Side-chain requirements of a nanobody designed against ribosomal protein L20

The target is bacterial L20, a protein of the large (50S) ribosomal subunit. The sequence used here, which may represent only part of the protein, is: MRVLAYTALPSQAVIKAGQYAYRDRRQKKRQFRQLWIARINAAARQNGISYSKFINGLKKASVEIDRKILADIAVFDKIAFTALVEKAKAALA

The binding site is a largely helical surface on which hydrophobic side chains lie among charged ones. The binder is a nanobody of 122 residues, with the starting sequence: EVQLVESGGGVVQPGGSLRLSCAASGFTISDHYLYWYRQAAGIERELIASILSPDITGYVDSVKGRFTISRDNSENTMYLQMNSLRAEDTGLYYCAARHLNVLMSDEGGYYWGQGTLVTVSS

Backbone model:
């Protein structure tokens, strides 16, 4: 599926500082990370590799892309994700 | 001003070659993932090639082996070398860039060029 995205000005929400903002961001970060990992794992399995081996392979290849961006690539740039899997597999061999 | 400008399109015979260029201004391509999209008449724009780094490139099956995506950070330019062109390669070719740290979300997105026309006619 193609996604055409234009730049949009970020919404500036007034959020109370302090403990609520810290706790809310921490909980959302954990939930998003679990979703990111699930998306990456699904895409890696479709390409014949486990999540753990994929991540290890990328480390061996010195490919540093955080989980948030990897999950985005897995969904929206499948041809690049396949290339990442090939890179990881080659580094593990 | 952020801008991507494609060039190198034209009319070519089947089996011929073209080299498309995508010159960037207002930002440095080294901080970006880069893409080529193609749009044939009456069809949605499709991603055909991606370059995440010089060693990590991806292609759709219909162009794999015939097209090569590359980048030259010193010239702030991306390229698409198109060989063995076929009639079905006819279309408008767009380059796109996405910053390394930006999601496909409301806060970020692709910068797009205006497109360059490639016509493969027999």
């Amino acid at each position: 599926m193609r996604v055409l995205a234009y730049t949009a000005l970020p919404s500036q929400a007034v959020i109370k500082a302090g403990q609520y903002a810290y706790r809310d961001r921490r909980q959302k970060k954990r939930q998003f990370r679990q979703l990111w990992i699930a998306r990456i794992n699904a895409a890696a399995r479709q390409n014949g590799i486990s999540y753990s081996k994929f991540i290890n392979g990328l480390k061996k290849a010195s490919v540093e892309i955080d989980r948030k961006i990897l999950a985005d690539i897995a969904v929206f740039d499948k041809i690049a994700f396949t290339a990442l899997v090939e890179k990881a597999k080659a580094a593990l061999a | 001003e952020v801008q991507l400008v494609e060039s190198g399109g034209g009319v070519v015979q089947p089996g011929g070659s073209l080299r498309l260029s995508c010159a960037a201004s207002g930002f440095t391509i080294s901080d970006h993932y880069l893409y080529w999209y193609r749009q044939a008449a009456g069809i949605e724009r499709e991603l055909i090639a991606s370059i995440l780094s010089p060693d990590i490139t991806g292609y759709v099956d219909s162009v794999k082996g015939r097209f090569t995506i590359s980048r030259d950070n010193s010239e702030n330019t991306m390229y698409l070398q198109m060989n063995s062109l076929r009639a079905e390669d006819t279309g408008l070719y767009y380059c796109a860039a996405r910053h390394l740290n930006v999601l496909m979300s409301d806060e970020g997105g692709y910068y797009w060029g205006q497109g360059t026309l490639v016509t493969v006619s027999s």

All structures and binding outcomes described here are predicted by computation, and none comes from an experiment. Residues are numbered sequentially along each chain, without an antibody numbering scheme.

In the starting model, target Asp77 forms a hydrogen bond with binder Ser50 and lies against binder Tyr35 and Leu47. The binder's CDR2 loop covers target Val63, Ile79, Ala80, Ala83 and Leu84, and its Asp55 forms a salt bridge with target Lys87. CDR3 meets target Lys68, Asp72 and Phe76.

1. For Tyr33Phe/Gly109Leu, the prediction is that binding holds steady. Binder Tyr33, in CDR1, rests against target Ile69, and phenylalanine keeps that contact while also reaching target Ile65. Binder position 109, in CDR3, has no lasting contact as either residue. Elsewhere, binder Val60 meets target Ile79 and binder Met104 meets target Asp77. The tyrosine hydroxyl appears dispensable, but the added contacts bring no evident advantage, and the starting design remains the best so far.

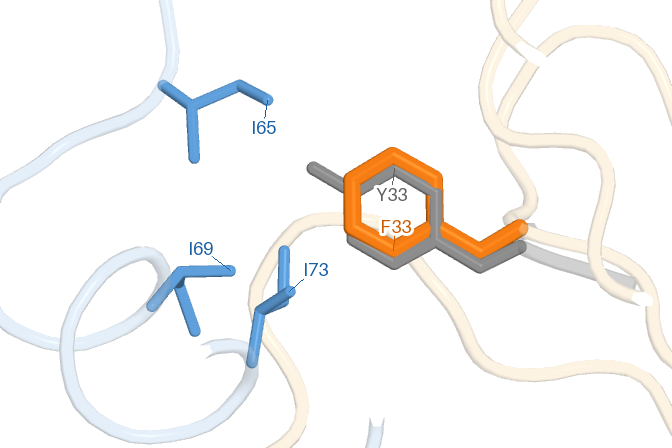
Tyr33Phe is shown with the old side chain in gray, the new one in orange, and target Ile65, Ile69 and Ile73 in blue. Here and below, any dashes link polar atoms that lie close in one sampled model; some don't hold up in repeat predictions, and the text doesn't count them.

2. With Thr57Ile, interaction with the target is expected to be essentially unaffected. Binder Thr57, in CDR2, only grazes target Ala83, and isoleucine does the same. The position probably lies too near the rim for a more hydrophobic side chain to bury much surface. The edit is not kept at this step.

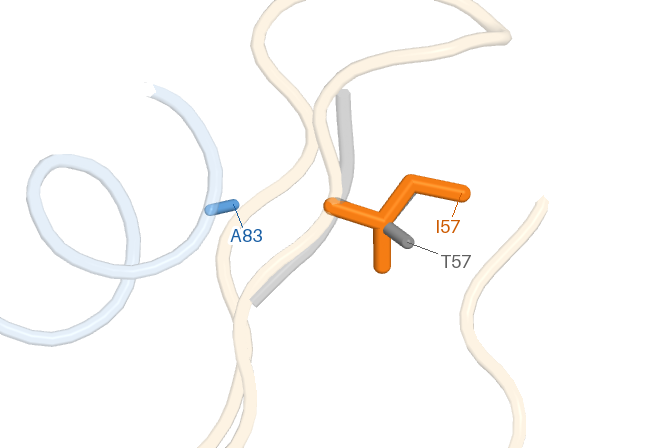
Thr57Ile is shown beside target Ala83.

3. The Ser50Ala candidate shows greatly reduced predicted binding. Binder Ser50, in CDR2, hydrogen-bonds to target Asp77 and sits against target Ile79, whereas the alanine variant cannot be placed reliably on the target. Because the edit removes only a hydroxyl, the hydrogen bond is the likely source of the difference: a carboxylate partly shielded from water is costly to leave without a partner. Serine is retained.

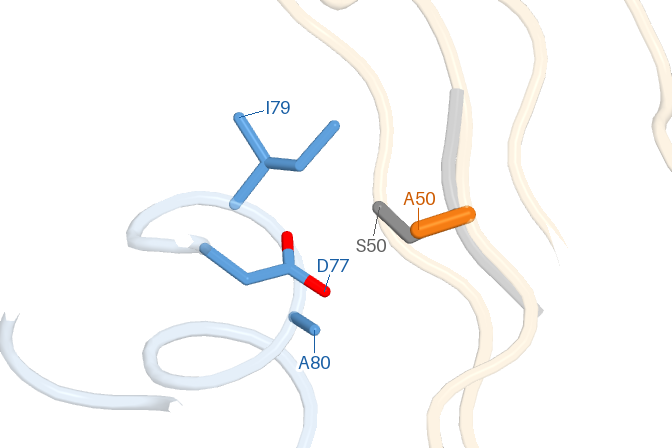
Ser50Ala is overlaid on the earlier design's pose, with target Asp77, Ile79 and Ala80.

4. For Tyr33Val/Tyr35Phe, the modelled interface binds far worse. These CDR1 tyrosines of the binder contact target Ile69 and Asp77 respectively, and no dependable complex emerges once both are replaced. Valine shortens the reach of position 33, while phenylalanine removes a polar group from the side chain next to the target aspartate. Either could be responsible, and neither is kept.

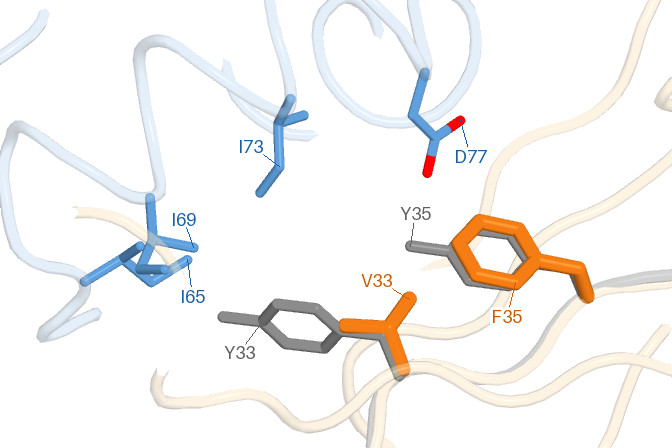
Tyr33Val/Tyr35Phe is overlaid on the earlier design's pose, with target Ile65, Ile69, Ile73 and Asp77.

5. The result for Tyr35Asn/Leu52Trp is that computed binding deteriorates sharply. Binder Tyr35 had lain against target Asp77, and binder Leu52, in CDR2, against target Ala80 and Leu84. The new contacts are unknown because the variant's placement is uncertain. Asparagine may be too short to stand in for the ring, and tryptophan too bulky for a helix face that accommodates leucine. The pair is discarded.

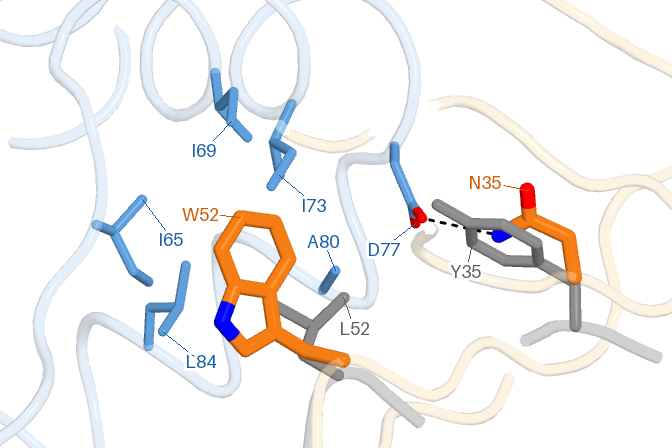
Tyr35Asn/Leu52Trp is shown with target Ile65, Ile69, Ile73, Asp77, Ala80 and Leu84.

6. With Tyr59Lys/Glu107Lys, interaction is predicted to be strongly disfavoured. Binder Tyr59, in CDR2, only brushes target Ile79, and binder Glu107, in CDR3, has no persistent partner, so the old contacts do not explain why the variant lacks a well-defined binding mode. Both edits make the binder more positive, which may suit this basic target poorly, or the tyrosine may support its own loop. Neither is carried forward.

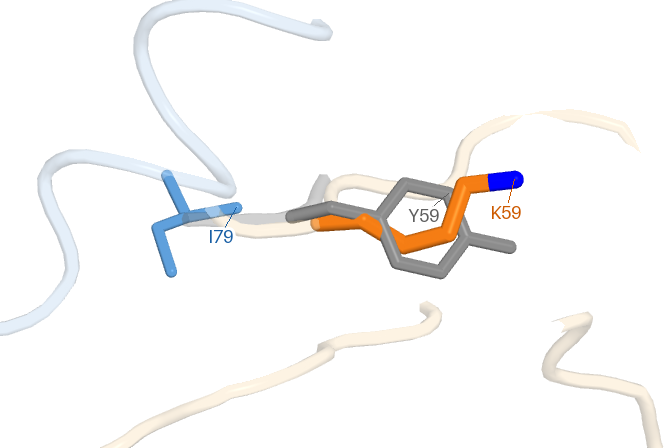
Tyr59Lys is shown beside target Ile79.

7. The Tyr110Trp candidate shows reduced binding in the prediction. Binder Tyr110, in CDR3, makes no stable contact with the target, yet with tryptophan the arrangement of the complex becomes uncertain. No lost contact accounts for this, although the larger ring could disturb the conformation of CDR3. The best design so far is unchanged.

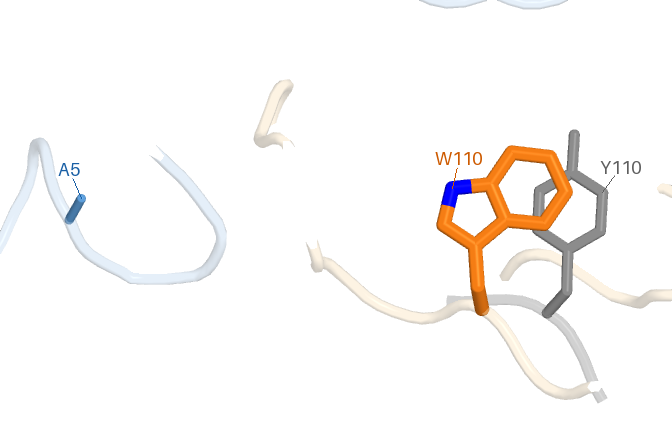
Tyr110Trp is shown with target Ala5.

8. For Tyr59Trp, the interface is computed to bind much worse. Binder Tyr59 has only a marginal contact with target Ile79, but tryptophan alone is enough to leave the complex without a reliable geometry. Together with candidate 6, this suggests that tyrosine fits its surroundings in a way that neither a flexible cation nor a larger ring reproduces. Tyrosine stays.

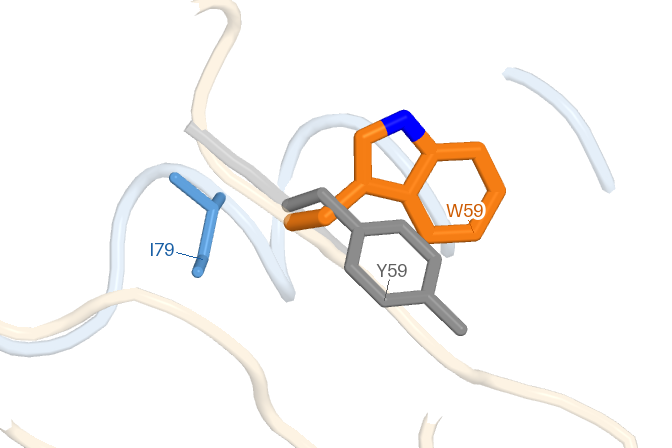
Tyr59Trp is overlaid on the earlier design's pose, with target Ile79.

9. For Arg98Lys, the prediction is that binding improves. Binder Arg98, in CDR3, forms a salt bridge with target Asp72, whereas lysine holds no consistent contact with the target. Binder Met104 gains a contact with target Asp77, and binder Tyr33 loses its close fit against target Ile69. These changes do not readily explain the gain, though the smaller cation may let CDR3 settle more favourably. Arg98Lys is carried forward, and this candidate becomes the best design so far.

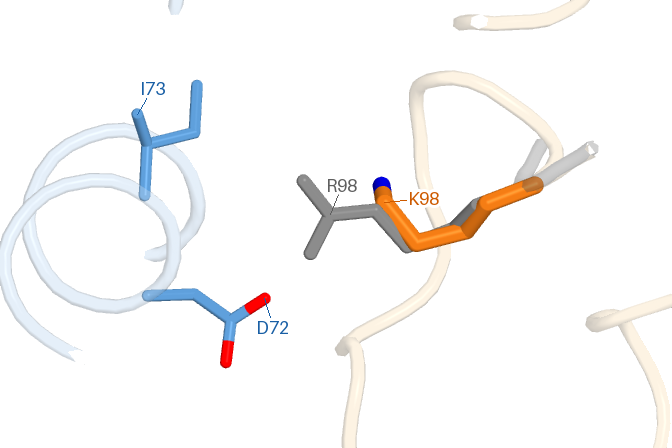
Arg98Lys is shown with target Asp72 and Ile73.

10. With Tyr35Arg/Leu52Trp, interaction is expected to be heavily disfavoured. Binder Tyr35 borders target Asp77, so arginine could in principle supply a salt bridge, but the variant yields no trustworthy structure in which to look for one. As in candidate 5, tryptophan replaces the binder leucine facing target Ala80 and Leu84. Crowding there would fit both results, but so would the loss of Tyr35. Both edits are dropped.

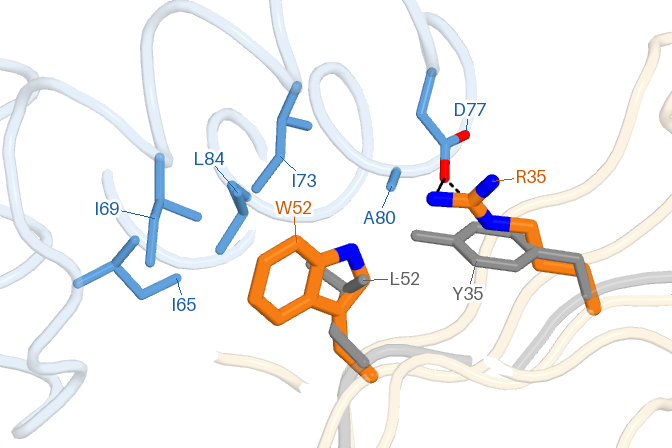
Tyr35Arg/Leu52Trp is shown with target Ile65, Ile69, Ile73, Asp77, Ala80 and Leu84.

11. The Ser50Asn/Leu52Tyr candidate shows much weaker modelled binding. It replaces both the binder serine that bonds to target Asp77 and the binder leucine next to target Ala80, and its position on the target is unresolved. Asparagine can donate a hydrogen bond, but with a different reach and geometry, while tyrosine adds a rigid ring. CDR2 may fit too closely to accept this extra volume, and the edits are not adopted.

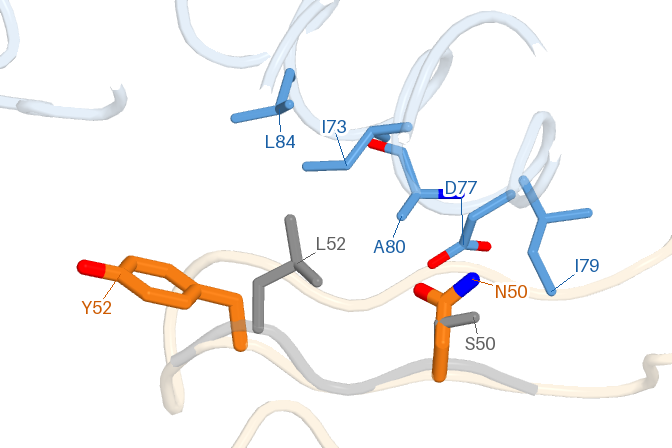
Ser50Asn/Leu52Tyr is overlaid on the earlier design's pose, with target Ile73, Asp77, Ile79, Ala80 and Leu84.

12. For Tyr33Phe/Leu103Pro, the predicted interface binds worse. In the best design so far, binder Tyr33 only skims target Ile65, Ile69 and Ile73, and phenylalanine sits more firmly against the latter two. In CDR3, binder Leu103 contacts target Lys68 and Asp72, but proline keeps only Lys68. Proline, which also constrains the backbone, is the likelier cause because Tyr33Phe is tolerated in candidate 1, although neither edit is tested alone. Neither is kept.

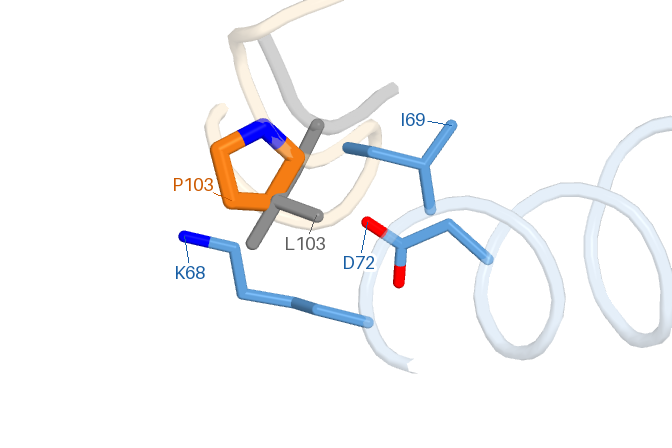
Leu103Pro is shown with target Lys68, Ile69 and Asp72.

13. The outcome for Leu103Phe/Met104Gly is that predicted binding deteriorates severely. Binder Leu103 lies against target Lys68 and Asp72, while binder Met104 bonds to Asp72 through its backbone and contacts target Asp72, Phe76 and Asp77. The variant has no credible docked arrangement. Glycine removes the side chain covering Phe76 and may loosen the loop, and phenylalanine may fit poorly in the leucine's place. The pair is rejected.

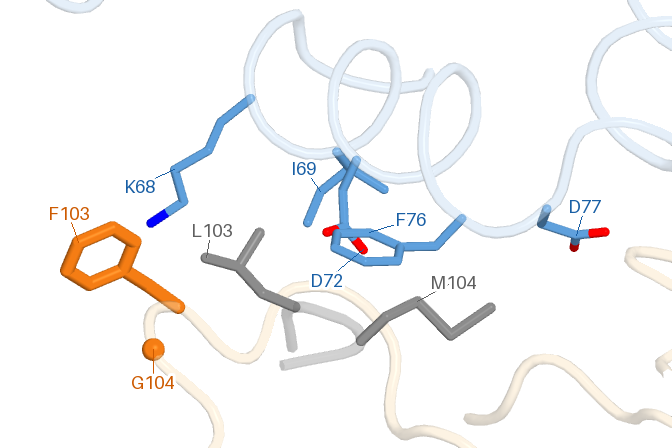
Leu103Phe/Met104Gly is overlaid on the earlier design's pose, with target Lys68, Ile69, Asp72, Phe76 and Asp77.

14. With Ser50Thr/Leu103Tyr, interaction is computed to be strongly disfavoured. The bond from binder Ser50 to target Asp77 and the contacts of binder Leu103 with target Lys68 and Asp72 give way to a complex too uncertain to interpret. Threonine retains a hydroxyl, but its methyl group may crowd the site or misdirect the bond. An aromatic residue at position 103 again accompanies a large loss, so the cause remains ambiguous. The best design so far stands.

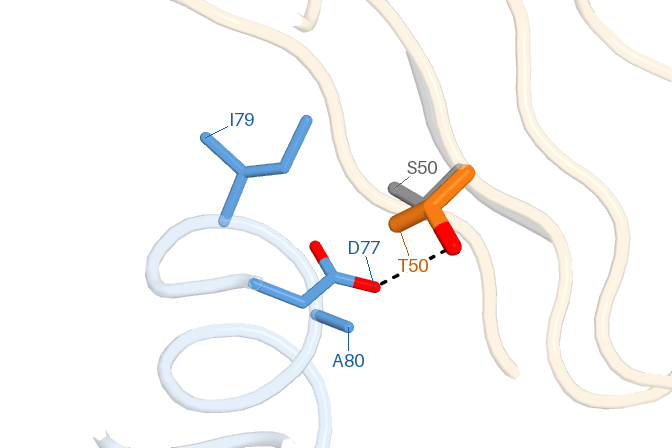
Ser50Thr is shown with target Asp77, Ile79 and Ala80.

15. The Met104Arg/Glu107Pro candidate shows improved predicted binding. Binder Arg104 preserves the backbone hydrogen bond to target Asp72 and the contact with target Phe76, but lacks the methionine's packing against target Asp72 and Asp77. Binder position 107 stays without a regular partner. The aliphatic stem of arginine may substitute for methionine, and proline may stiffen CDR3, but their contributions cannot be separated. Since this pair also makes the binder more positive, net charge alone is an unlikely explanation for candidate 6. Both edits join Arg98Lys in the best design so far.

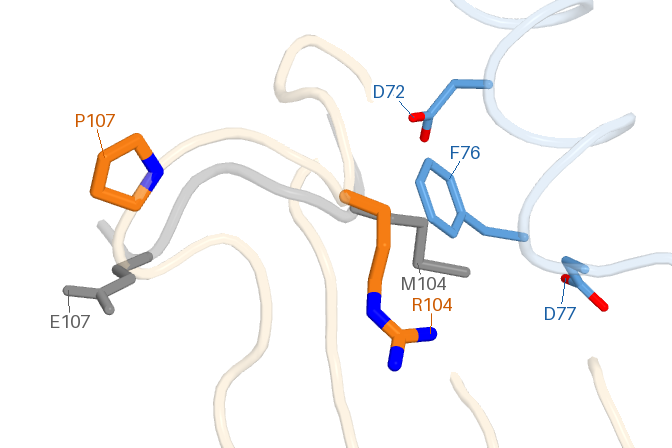
Met104Arg/Glu107Pro is shown with target Asp72, Phe76 and Asp77.

16. For Thr57Ile/Tyr110Ile, the modelled interface binds better. Binder position 57 lightly touches target Ala83 before and after, and binder position 110 has no sustained contact in either form, so the contacts leave the gain unexplained. Thr57Ile alone is neutral in candidate 2, which hints at an effect of Tyr110Ile on the shape of CDR3, but the surrounding sequence has since changed. Both edits are kept.

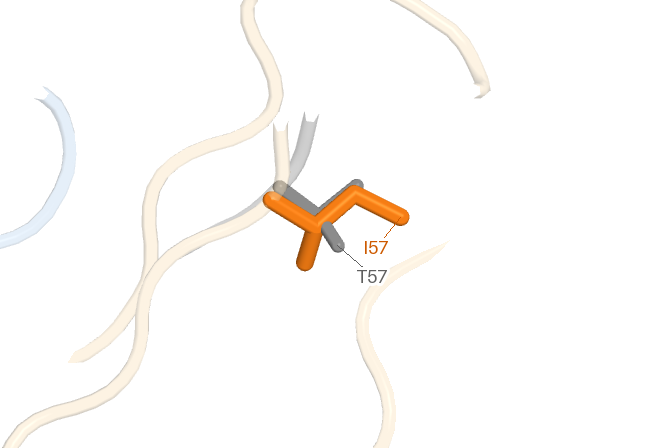
Thr57Ile is shown with no target residue near enough to be drawn.

The best design overall is candidate 16, which carries Thr57Ile/Arg98Lys/Met104Arg/Glu107Pro/Tyr110Ile. It is predicted to bind far better than the starting design, and its interface is modelled with confidence. Its sequence is: EVQLVESGGGVVQPGGSLRLSCAASGFTISDHYLYWYRQAAGIERELIASILSPDIIGYVDSVKGRFTISRDNSENTMYLQMNSLRAEDTGLYYCAAKHLNVLRSDPGGIYWGQGTLVTVSS

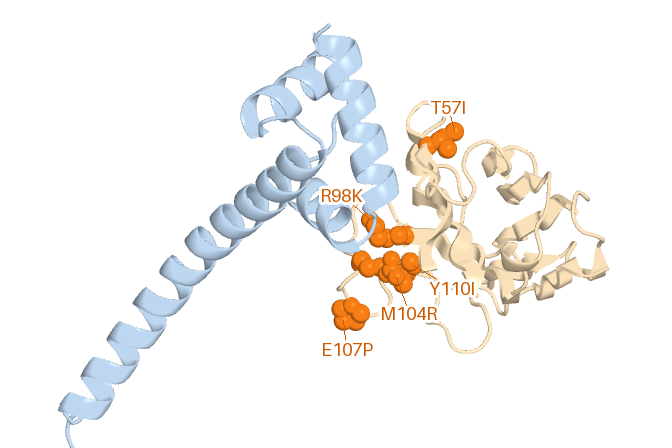
The whole final complex is shown with the target in pale blue, the binder in pale orange, and side chains that differ from the start as orange spheres.

The predictions favour a binder that preserves the close fit around target Asp77 and Ile79, formed by binder Tyr35, framework Leu47 and Ser50. The small, hydroxyl-bearing serine is the best-supported requirement among these. Alongside them, the best design retains aliphatic side chains against hydrophobic surface, with binder Leu52 on target Ala80 and binder Ile56 on target Val63 and Leu84, and an acidic Asp55 paired with target Lys87. Binder positions 47, 55 and 56 are never varied, so their importance is inferred from contacts alone.

In the binder's CDR3, the predictions favour leucine at 103, against target Lys68 and Asp72, and a long side chain at 104 that covers target Phe76 while the backbone bonds to Asp72. They prefer lysine to arginine at 98 despite the lost salt bridge, and they favour Arg104 with Pro107 and Ile57 with Ile110 as pairs. They disfavour alanine at 50 and tryptophan at 59 or 110, even though the latter two positions make little or no contact. On the weaker evidence of combined edits, they also argue against replacing binder Tyr35, enlarging Ser50, placing aromatic rings at 52 or 103, and introducing proline at 103 or glycine at 104.